# A minibinder at the surface of an actinomycete thioesterase domain

The target is a thioesterase domain-containing protein from Actinomycetes. The site on it combines an exposed β-strand edge, the side of a neighboring helix and the surrounding loops.

Target sequence: MSDTPALAPDPRLAERGTLIERLGIEVTELSAERAVATMPVEGNTQPFGLLHGGATAALAETLGSYAAVVHAGPGRTAVGIELSATHHRSARAGVVTGTARAVHLGRSLATYDVVIEDQSGRRLCTARLTCMLIDAR

The binder is a 68-residue miniprotein that faces this site with a helix and a strand of its own.

Starting sequence: SDADYEYIDKRGDYLTIIQRFRDQGKVIRRAFELQDELDELGYDIYYLTVRTRGESFYLYIKARRRKR

In silico complex, binder last:
Amino acid sequence: MSDTPALAPDPRLAERGTLIERLGIEVTELSAERAVATMPVEGNTQPFGLLHGGATAALAETLGSYAAVVHAGPGRTAVGIELSATHHRSARAGVVTGTARAVHLGRSLATYDVVIEDQSGRRLCTARLTCMLIDAR
Amino acid sequence: SDADYEYIDKRGDYLTIIQRFRDQGKVIRRAFELQDELDELGYDIYYLTVRTRGESFYLYIKARRRKR
């Protein structure tokens, strides 16, 4: 009998070598209902010097996934199953802030809206993440 | 735990834990570890947050002991 590995790493097991670390994502608030983190533009740019849309999407995924794990509680975890991101504006420098807010905290699914803003409060990206809640054991 | 500060207050069935960390990965790992550990000790967590204050990361947990 062979168990399929989890689709996403359990964040409780790794502190280093993660995409979160490589992107410089710093969580400033985390709860089941809300998560906030910052990410630098520097080091996360596409070839023309604009913040990479994929880095912005990864920030959204991180925020929603962490909040979903808190919601899932003991003995369970969360795996992202759908992410959408619409990029409205870009950034060339500074720090961006992502804010995830719960849209639905269910028994089987959790859905988060994520807004990413620059330091002036201008909206750069609108995202939504849905996670499936599964037994960790 | 890797916390460099810890405050624990027990009042009846209620437990409050505050822990401070200098590293983000450690505070996130601790948050998820405590979910399982407190469940094993018979507590239900009803409040869990991580907040950054300056260069420190604070984990706040409130839990209540289950009856029986």
């Amino acid at each position: 009998m062979s168990d399929t590995p989890a689709l996403a790493p359990d964040p409780r097991l790794a502190e280093r070598g993660t995409l979160i670390e490589r992107l410089g994502i710093e969580v400033t608030e985390l709860s089941a209902e809300r998560a906030v983190a910052t990410m630098p533009v520097e080091g996360n740019t596409q070839p023309f010097g604009l913040l990479h849309g994929g880095a912005t999407a990864a920030l959204a995924e991180t925020l929603g996934s962490y909040a979903a794990v808190v919601h899932a509680g003991p003995g369970r975890t969360a795996v992202g199953i759908e992410l959408s991101a619409t990029h409205h504006r870009s950034a060339r420098a500074g720090v961006v802030t992502g804010t995830a807010r719960a849209v639905h905290l269910g028994r089987s699914l959790a859905t988060y809206d994520v807004v990413i803003e620059d330091q002036s409060g201008r909206r750069l990206c609108t995202a939504r993440l849905t996670c499936m809640l599964i037994d960790a054991r | 735990s890797d916390a460099d500060y810890e405050y624990i207050d027990k009042r009846g069935d209620y437990l409050t834990i505050i822990q401070r960390f200098r590293d983000q990965g450690k505070v996130i790992r601790r948050a998820f570890e405590l979910q399982d550990e407190l469940d094993e000790l018979g507590y239900d967590i009803y409040y869990l947050t991580v907040r950054t204050r300056g260069e420190s990361f604070y984990l706040y947990i409130k839990a209540r002991r289950r009856k029986r």

Every structure and binding change described here comes from computational prediction, and none from measurement. Each candidate carries mutations in the binder and is compared with the template, the best design so far, beginning with the starting sequence.

## The paired strand and the end of the helix

Q: What happens when p.Val50Ile and p.Phe57Tyr are made together?

A: The candidate ranks higher and becomes the template. Like valine, Ile50 hydrogen-bonds backbone to backbone with target Leu30 and rests against it, but its extra methyl group may fill the space better. On the next binder strand, Tyr57 grazes target Glu26 and Val27, where phenylalanine reaches only Val27. Binder Phe32 gains contact with target Val70, while binder Thr52 loses a hydrogen bond to the target's Val27 backbone. Neither mutation can be credited alone.

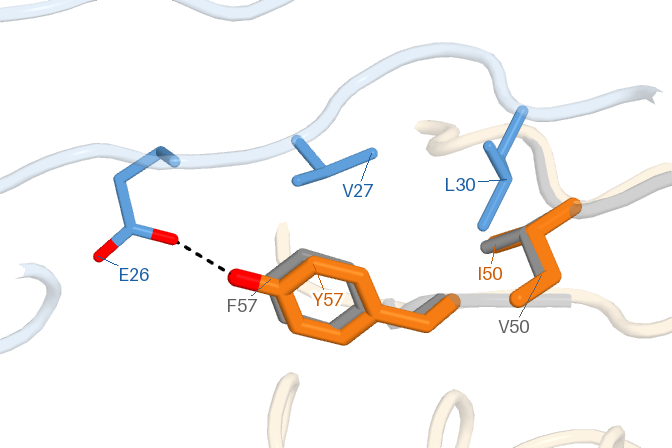
The p.Val50Ile and p.Phe57Tyr mutations, with old side chains in gray, new ones in orange, and target Glu26, Val27 and Leu30 in blue. Dashes in these pictures mark polar contacts in a single prediction; the text goes by what most predictions agree on, which may be fewer bonds.

Q: How does p.Asp39Leu, near the end of the binder helix, fare?

A: It is predicted to be highly damaging. Both side chains lie against target Pro74, so that contact does not explain the drop. Binder Asp2 now sits near the like-charged target Glu15, which may contribute.

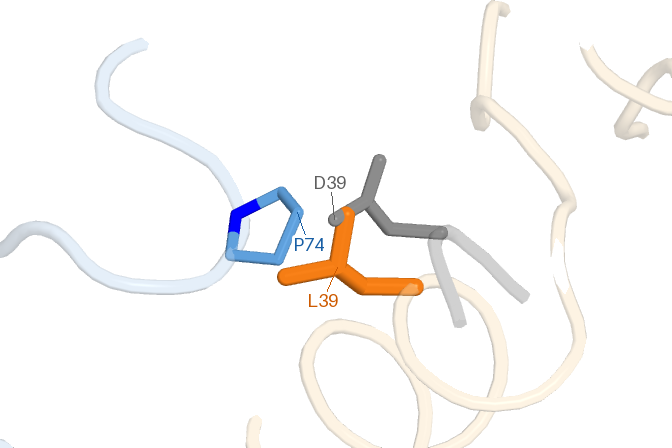
The p.Asp39Leu mutation beside target Pro74.

Q: What does p.Ile50Arg do on the paired strand?

A: This candidate ranks far lower. The binder can no longer be placed reliably on the target. Isoleucine offers target Leu30 a nonpolar partner, and a long, charged arginine is probably costly to bury there.

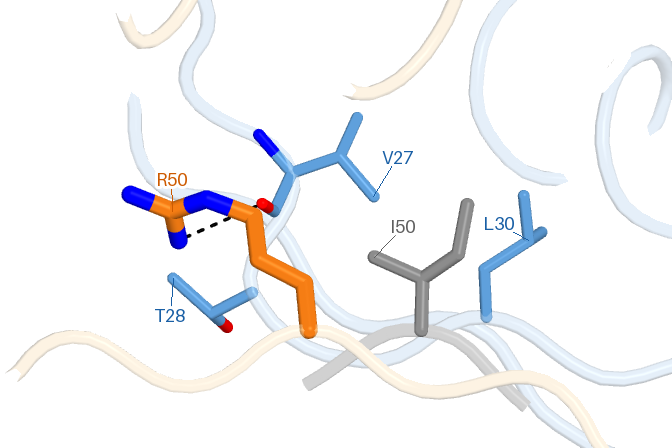
The p.Ile50Arg mutation with target Val27, Thr28 and Leu30.

## The face of the helix

Q: What is the effect of p.Ile28Gln?

A: The predicted effect is strongly negative. Binder Ile28 leans on the ring of target Tyr66, whereas glutamine yields no dependable model of the complex. A polar amide is likely a poor substitute for hydrocarbon against this aromatic surface.

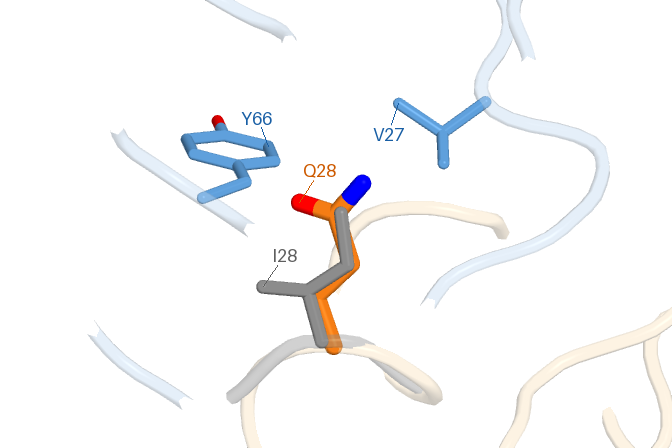
The p.Ile28Gln mutation with target Val27 and Tyr66.

Q: What about p.Phe32Gln combined with p.Ile50Val?

A: The pair is predicted to destabilize the complex severely. In the template, Phe32 covers target Val69 and Val70 while Ile50 meets target Leu30. With both changed, the binder's placement is uncertain. Losing nonpolar surface is a plausible cause, though the share of each mutation is unresolved.

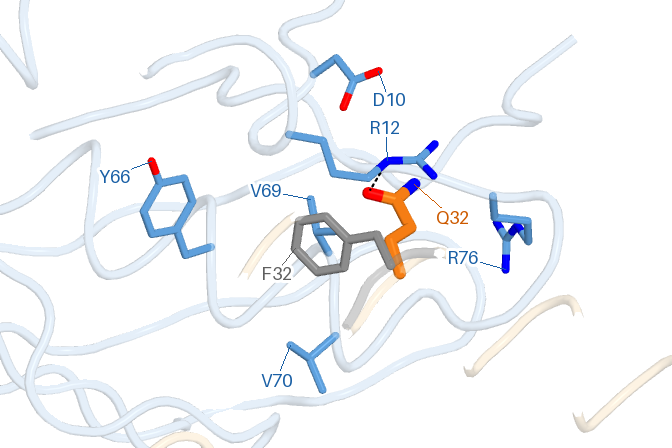
The p.Phe32Gln mutation among target residues including Tyr66, Val69 and Val70.

Q: How do p.Asp36Thr and p.Asp39Ala perform together?

A: They are computed to be unfavorable. Binder Asp36 hydrogen-bonds to the backbone of target Gly75, but threonine only brushes target Pro74. Ala39 retains the contact with that proline, and binder Thr52 regains its bond to target Val27. Losing the hold on the target loop may matter, but the two mutations cannot be separated here.

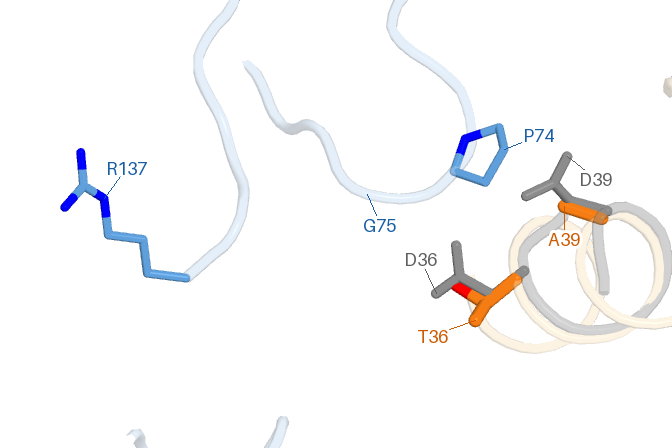
The p.Asp36Thr and p.Asp39Ala mutations with target Pro74, Gly75 and Arg137.

Q: Where does a candidate with p.Arg29Glu and p.Asp39Glu rank?

A: It ranks below the template. Binder position 29 makes no lasting target contact with either side chain, and Glu39 meets target Pro74 as aspartate does. The contacts leave this result unexplained.

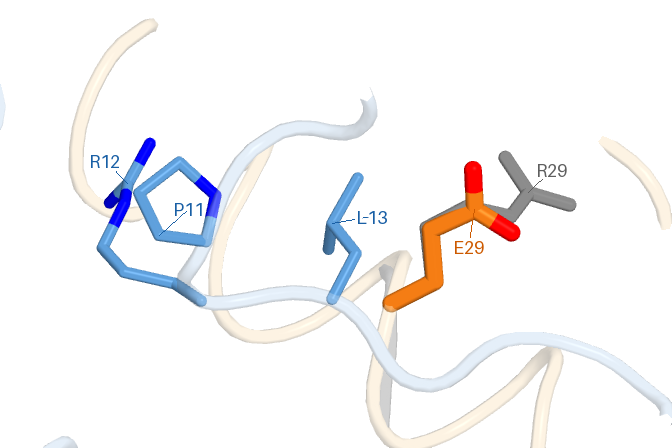
The p.Arg29Glu mutation with target Pro11, Arg12 and Leu13.

## Along the target's strand edge

Q: What follows from p.Leu48Tyr, on the binder's paired strand?

A: It is computed to be very unfavorable. Tyrosine keeps leucine's contact with target Val70, but binder Phe32 loses its packing against that valine, and binder Gln35 loses its hydrogen bond to the same residue's backbone. The larger ring may crowd these helix residues away.

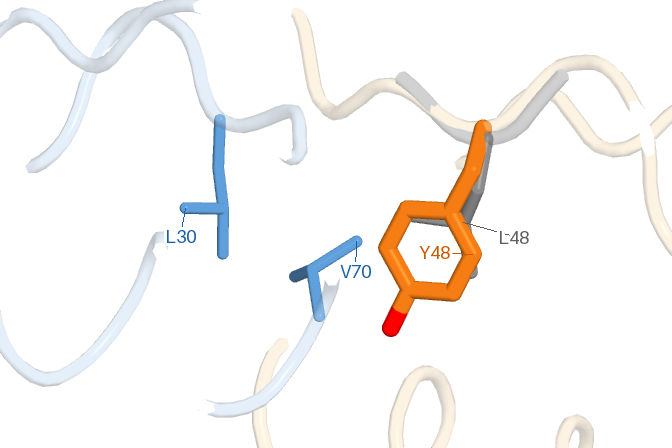
The p.Leu48Tyr mutation with target Leu30 and Val70.

Q: How does the interface respond to p.Gln24Lys, at the start of the binder helix?

A: The candidate ranks much lower. Gln24 hydrogen-bonds to the backbone at target Ile25 and Val27. Lysine still lies along target Glu26 and Val27 and bonds to Ile25, but the bond to Val27 is gone. An amide can both donate and accept hydrogen bonds, while lysine's amine only donates, which probably accounts for the difference.

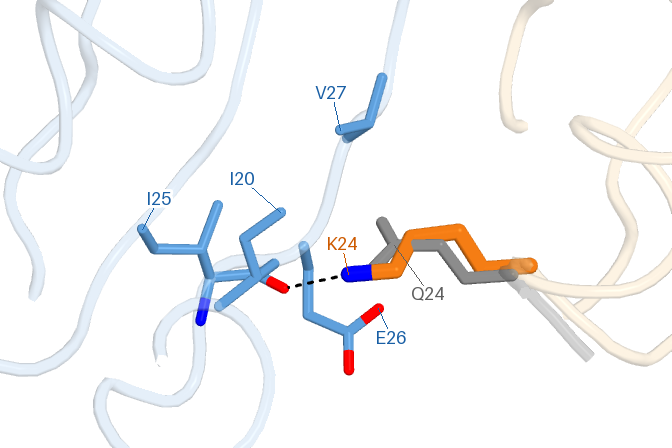
The p.Gln24Lys mutation with target Ile20, Ile25, Glu26 and Val27.

Q: What does p.Ile50His bring?

A: It is predicted to be severely damaging. As with arginine, no trustworthy bound arrangement emerges. Histidine's flat, polar ring seems unable to replace a branched aliphatic side chain next to target Leu30.

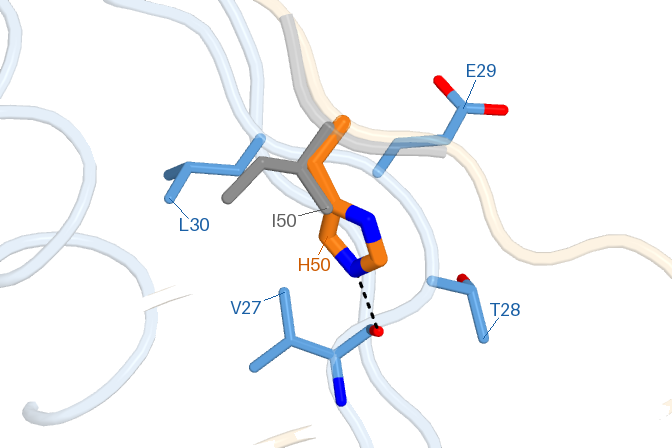
The p.Ile50His mutation beside target Val27, Thr28, Glu29 and Leu30.

Q: And p.Leu48Ser?

A: The predicted effect is negative. Leucine sits firmly against target Val70, whereas serine only skims it and target Leu30, Ser31 and Ala32. Binder Phe32 also loses target Val70, and the hydrogen bond from binder Gln35 moves from that residue's backbone to that of target Gly73. Taken with tyrosine, this suggests that position 48 needs a medium-sized nonpolar group to keep its neighbors seated.

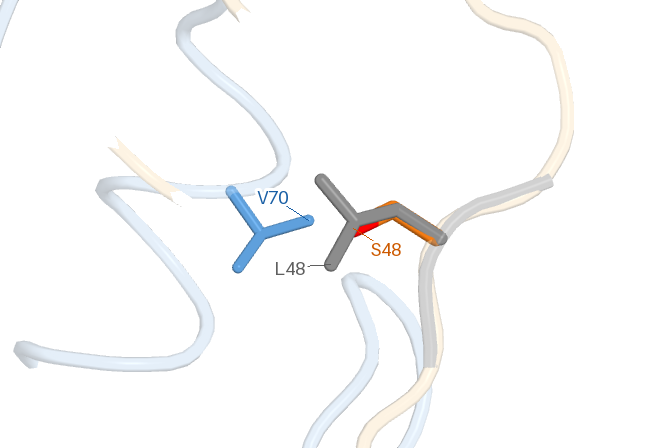
The p.Leu48Ser mutation beside target Val70.

## The binder loop and the helix that follows

Q: What comes of p.Asp23Ser, in the loop just before the helix?

A: It is predicted to be advantageous and is carried into the template. Asp23 has no persistent target contact in the previous template, although it lies near target Glu15 in the starting design. Serine lightly touches that glutamate, and the backbone of binder Lys26 now hydrogen-bonds to it. Removing a negative charge plausibly eases this approach. Binder Phe32 also gains contact with target Leu13, while binder Gln24 loses its packing against target Glu26 and Val27.

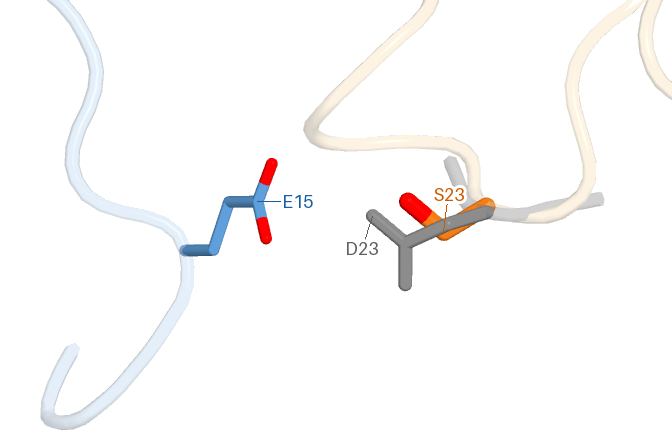
The p.Asp23Ser mutation beside target Glu15.

Q: How does p.Phe32Trp compare with this template?

A: It ranks lower. Phenylalanine contacts target Leu13, Val69 and Val70, and tryptophan trades Val70 for target Tyr66. Further along, binder Gln35 loses contact with target Gly73 and binder Asp36 settles against target Pro74. The bulkier ring may disturb how the helix sits.

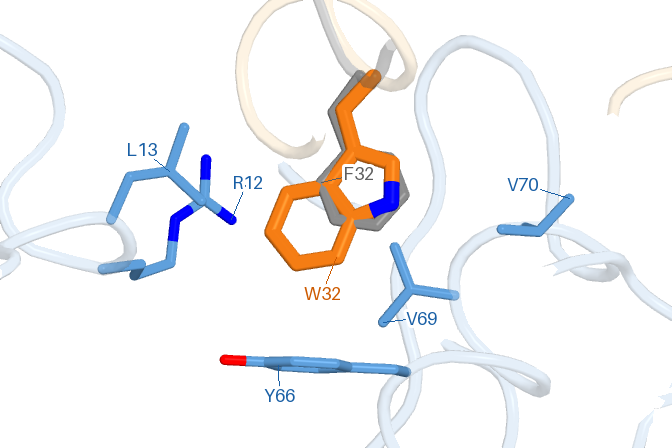
The p.Phe32Trp mutation with target Arg12, Leu13, Tyr66, Val69 and Val70.

Q: What does p.Gln35Tyr change?

A: It is predicted to be tolerated, ranking about level, and the template is kept. Glutamine bonds to the backbone of target Val70 and lies against target Gly73 and Pro74. Tyrosine instead bonds to the backbone of target Leu30 and contacts target Leu30, Ser31 and Val70.

The binder shifts, gaining packing against target Val27 and Tyr66 but giving up hydrogen bonds to target Glu15 and Gly75. Contact with target Pro74 passes from binder Asp39 to Asp36. The gains and losses appear to cancel.

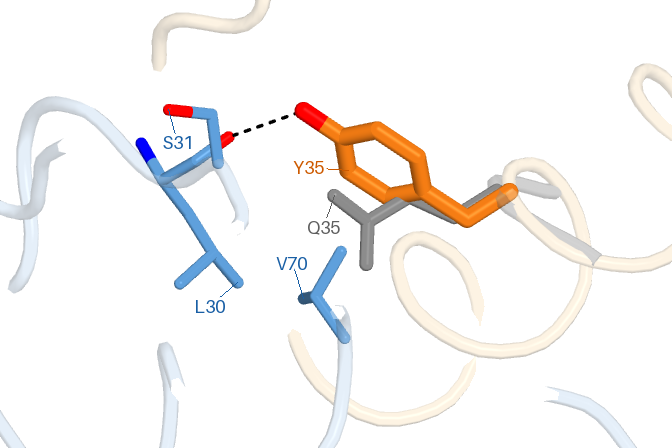
The p.Gln35Tyr mutation with target Leu30, Ser31 and Val70, the old binder superimposed on the new pose.

Q: What is the result of p.Phe32Val?

A: The predicted effect is roughly neutral, so the template stays. Valine only just reaches target Leu13 and Val69 and misses target Val70, and binder Gln35 loses its bond to the Val70 backbone. These thinner contacts do not explain the unchanged rank, but an aromatic ring appears dispensable here.

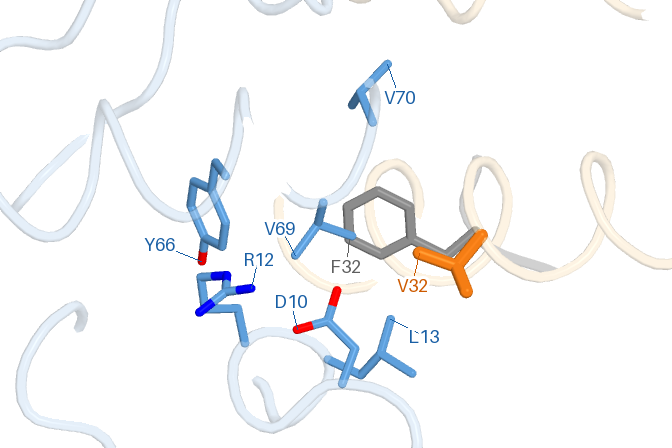
The p.Phe32Val mutation among target residues including Leu13, Tyr66, Val69 and Val70.

## The nonpolar patch and its acidic border

Q: How do p.Ile28Leu and p.Thr49Arg fare as a pair?

A: The combination is computed to be unfavorable. Leu28 contacts target Tyr66 as isoleucine does. Thr49 only grazes target Leu30 and Ser31, while arginine rests on Ser31 and forms a salt bridge with target Glu33. The contacts give no clear cause, and neither mutation can be singled out. A new salt bridge does not guarantee a higher rank.

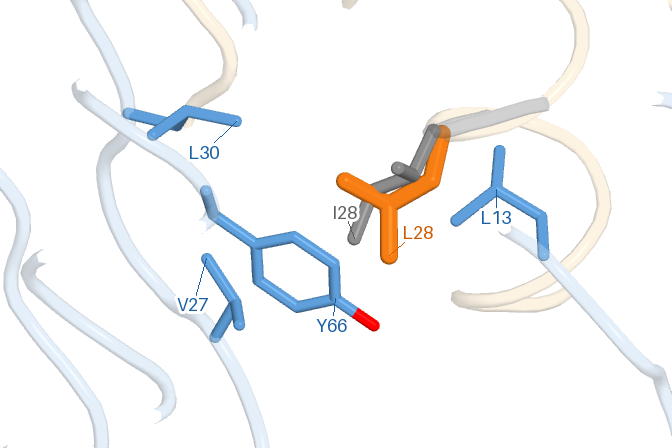
The p.Ile28Leu mutation with target Leu13, Val27, Leu30 and Tyr66.

Q: What happens with p.Thr52Lys, on the paired strand?

A: It is predicted to stabilize the complex and joins the template. Lysine preserves the packing and backbone pairing with target Thr28. It gives up the hydrogen bond to target Val27 that threonine makes in the preceding template, but lies along target Glu26 and forms a salt bridge with it. That charge pairing probably outweighs the lost bond.

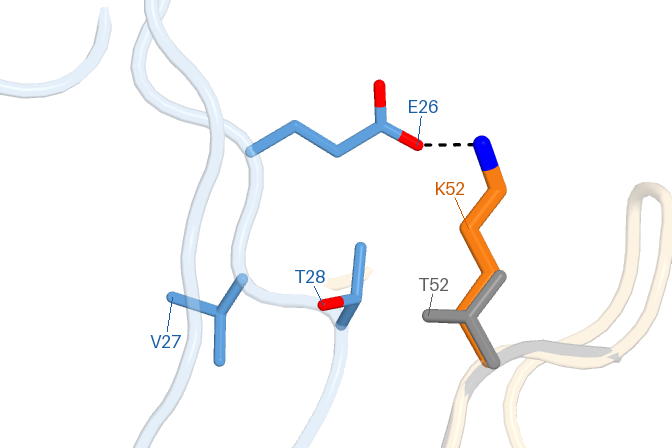
The p.Thr52Lys mutation with target Glu26, Val27 and Thr28.

## The whole interface

The best design carries p.Asp23Ser, p.Val50Ile, p.Thr52Lys and p.Phe57Tyr. It ranks far above the starting design, and its interface is predicted with confidence. In this model, binder Arg51 also forms a salt bridge with target Glu29, and binder Tyr57 hydrogen-bonds to target Glu26.

Final sequence: SDADYEYIDKRGDYLTIIQRFRSQGKVIRRAFELQDELDELGYDIYYLTIRKRGESYYLYIKARRRKR

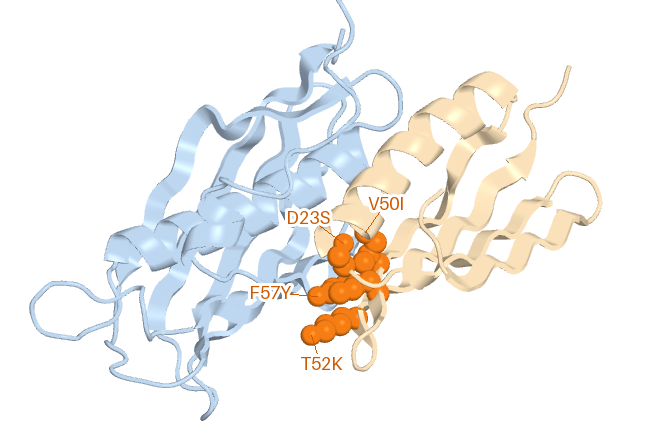
The final complex, with the target in pale blue, the binder in pale orange and the side chains that differ from the start as orange spheres.

Q: What does this target want from a binder?

A: The predictions favor a strand that pairs with target Thr28 and Leu30 through binder positions 52 and 50, beside well-fitted aliphatic side chains: Ile50 against target Leu30, Leu48 against target Val70 and Ile28 against target Tyr66. Binder position 32 accepts phenylalanine or valine, while tryptophan ranks lower.

Around this core, they favor polar groups that bond to the target backbone, especially the amide of Gln24. Asp36 and Asp39 are best retained beside the target's Pro74 and Gly75, although the evidence for Asp36 comes only from a paired mutation. Position 35 takes glutamine or tyrosine. Near the target's glutamates, the predictions prefer neutral serine at binder position 23 and lysine at 52.

They disfavor polar or charged side chains at binder positions 28 and 50, a much larger or smaller residue at 48, lysine at 24 and leucine at 39.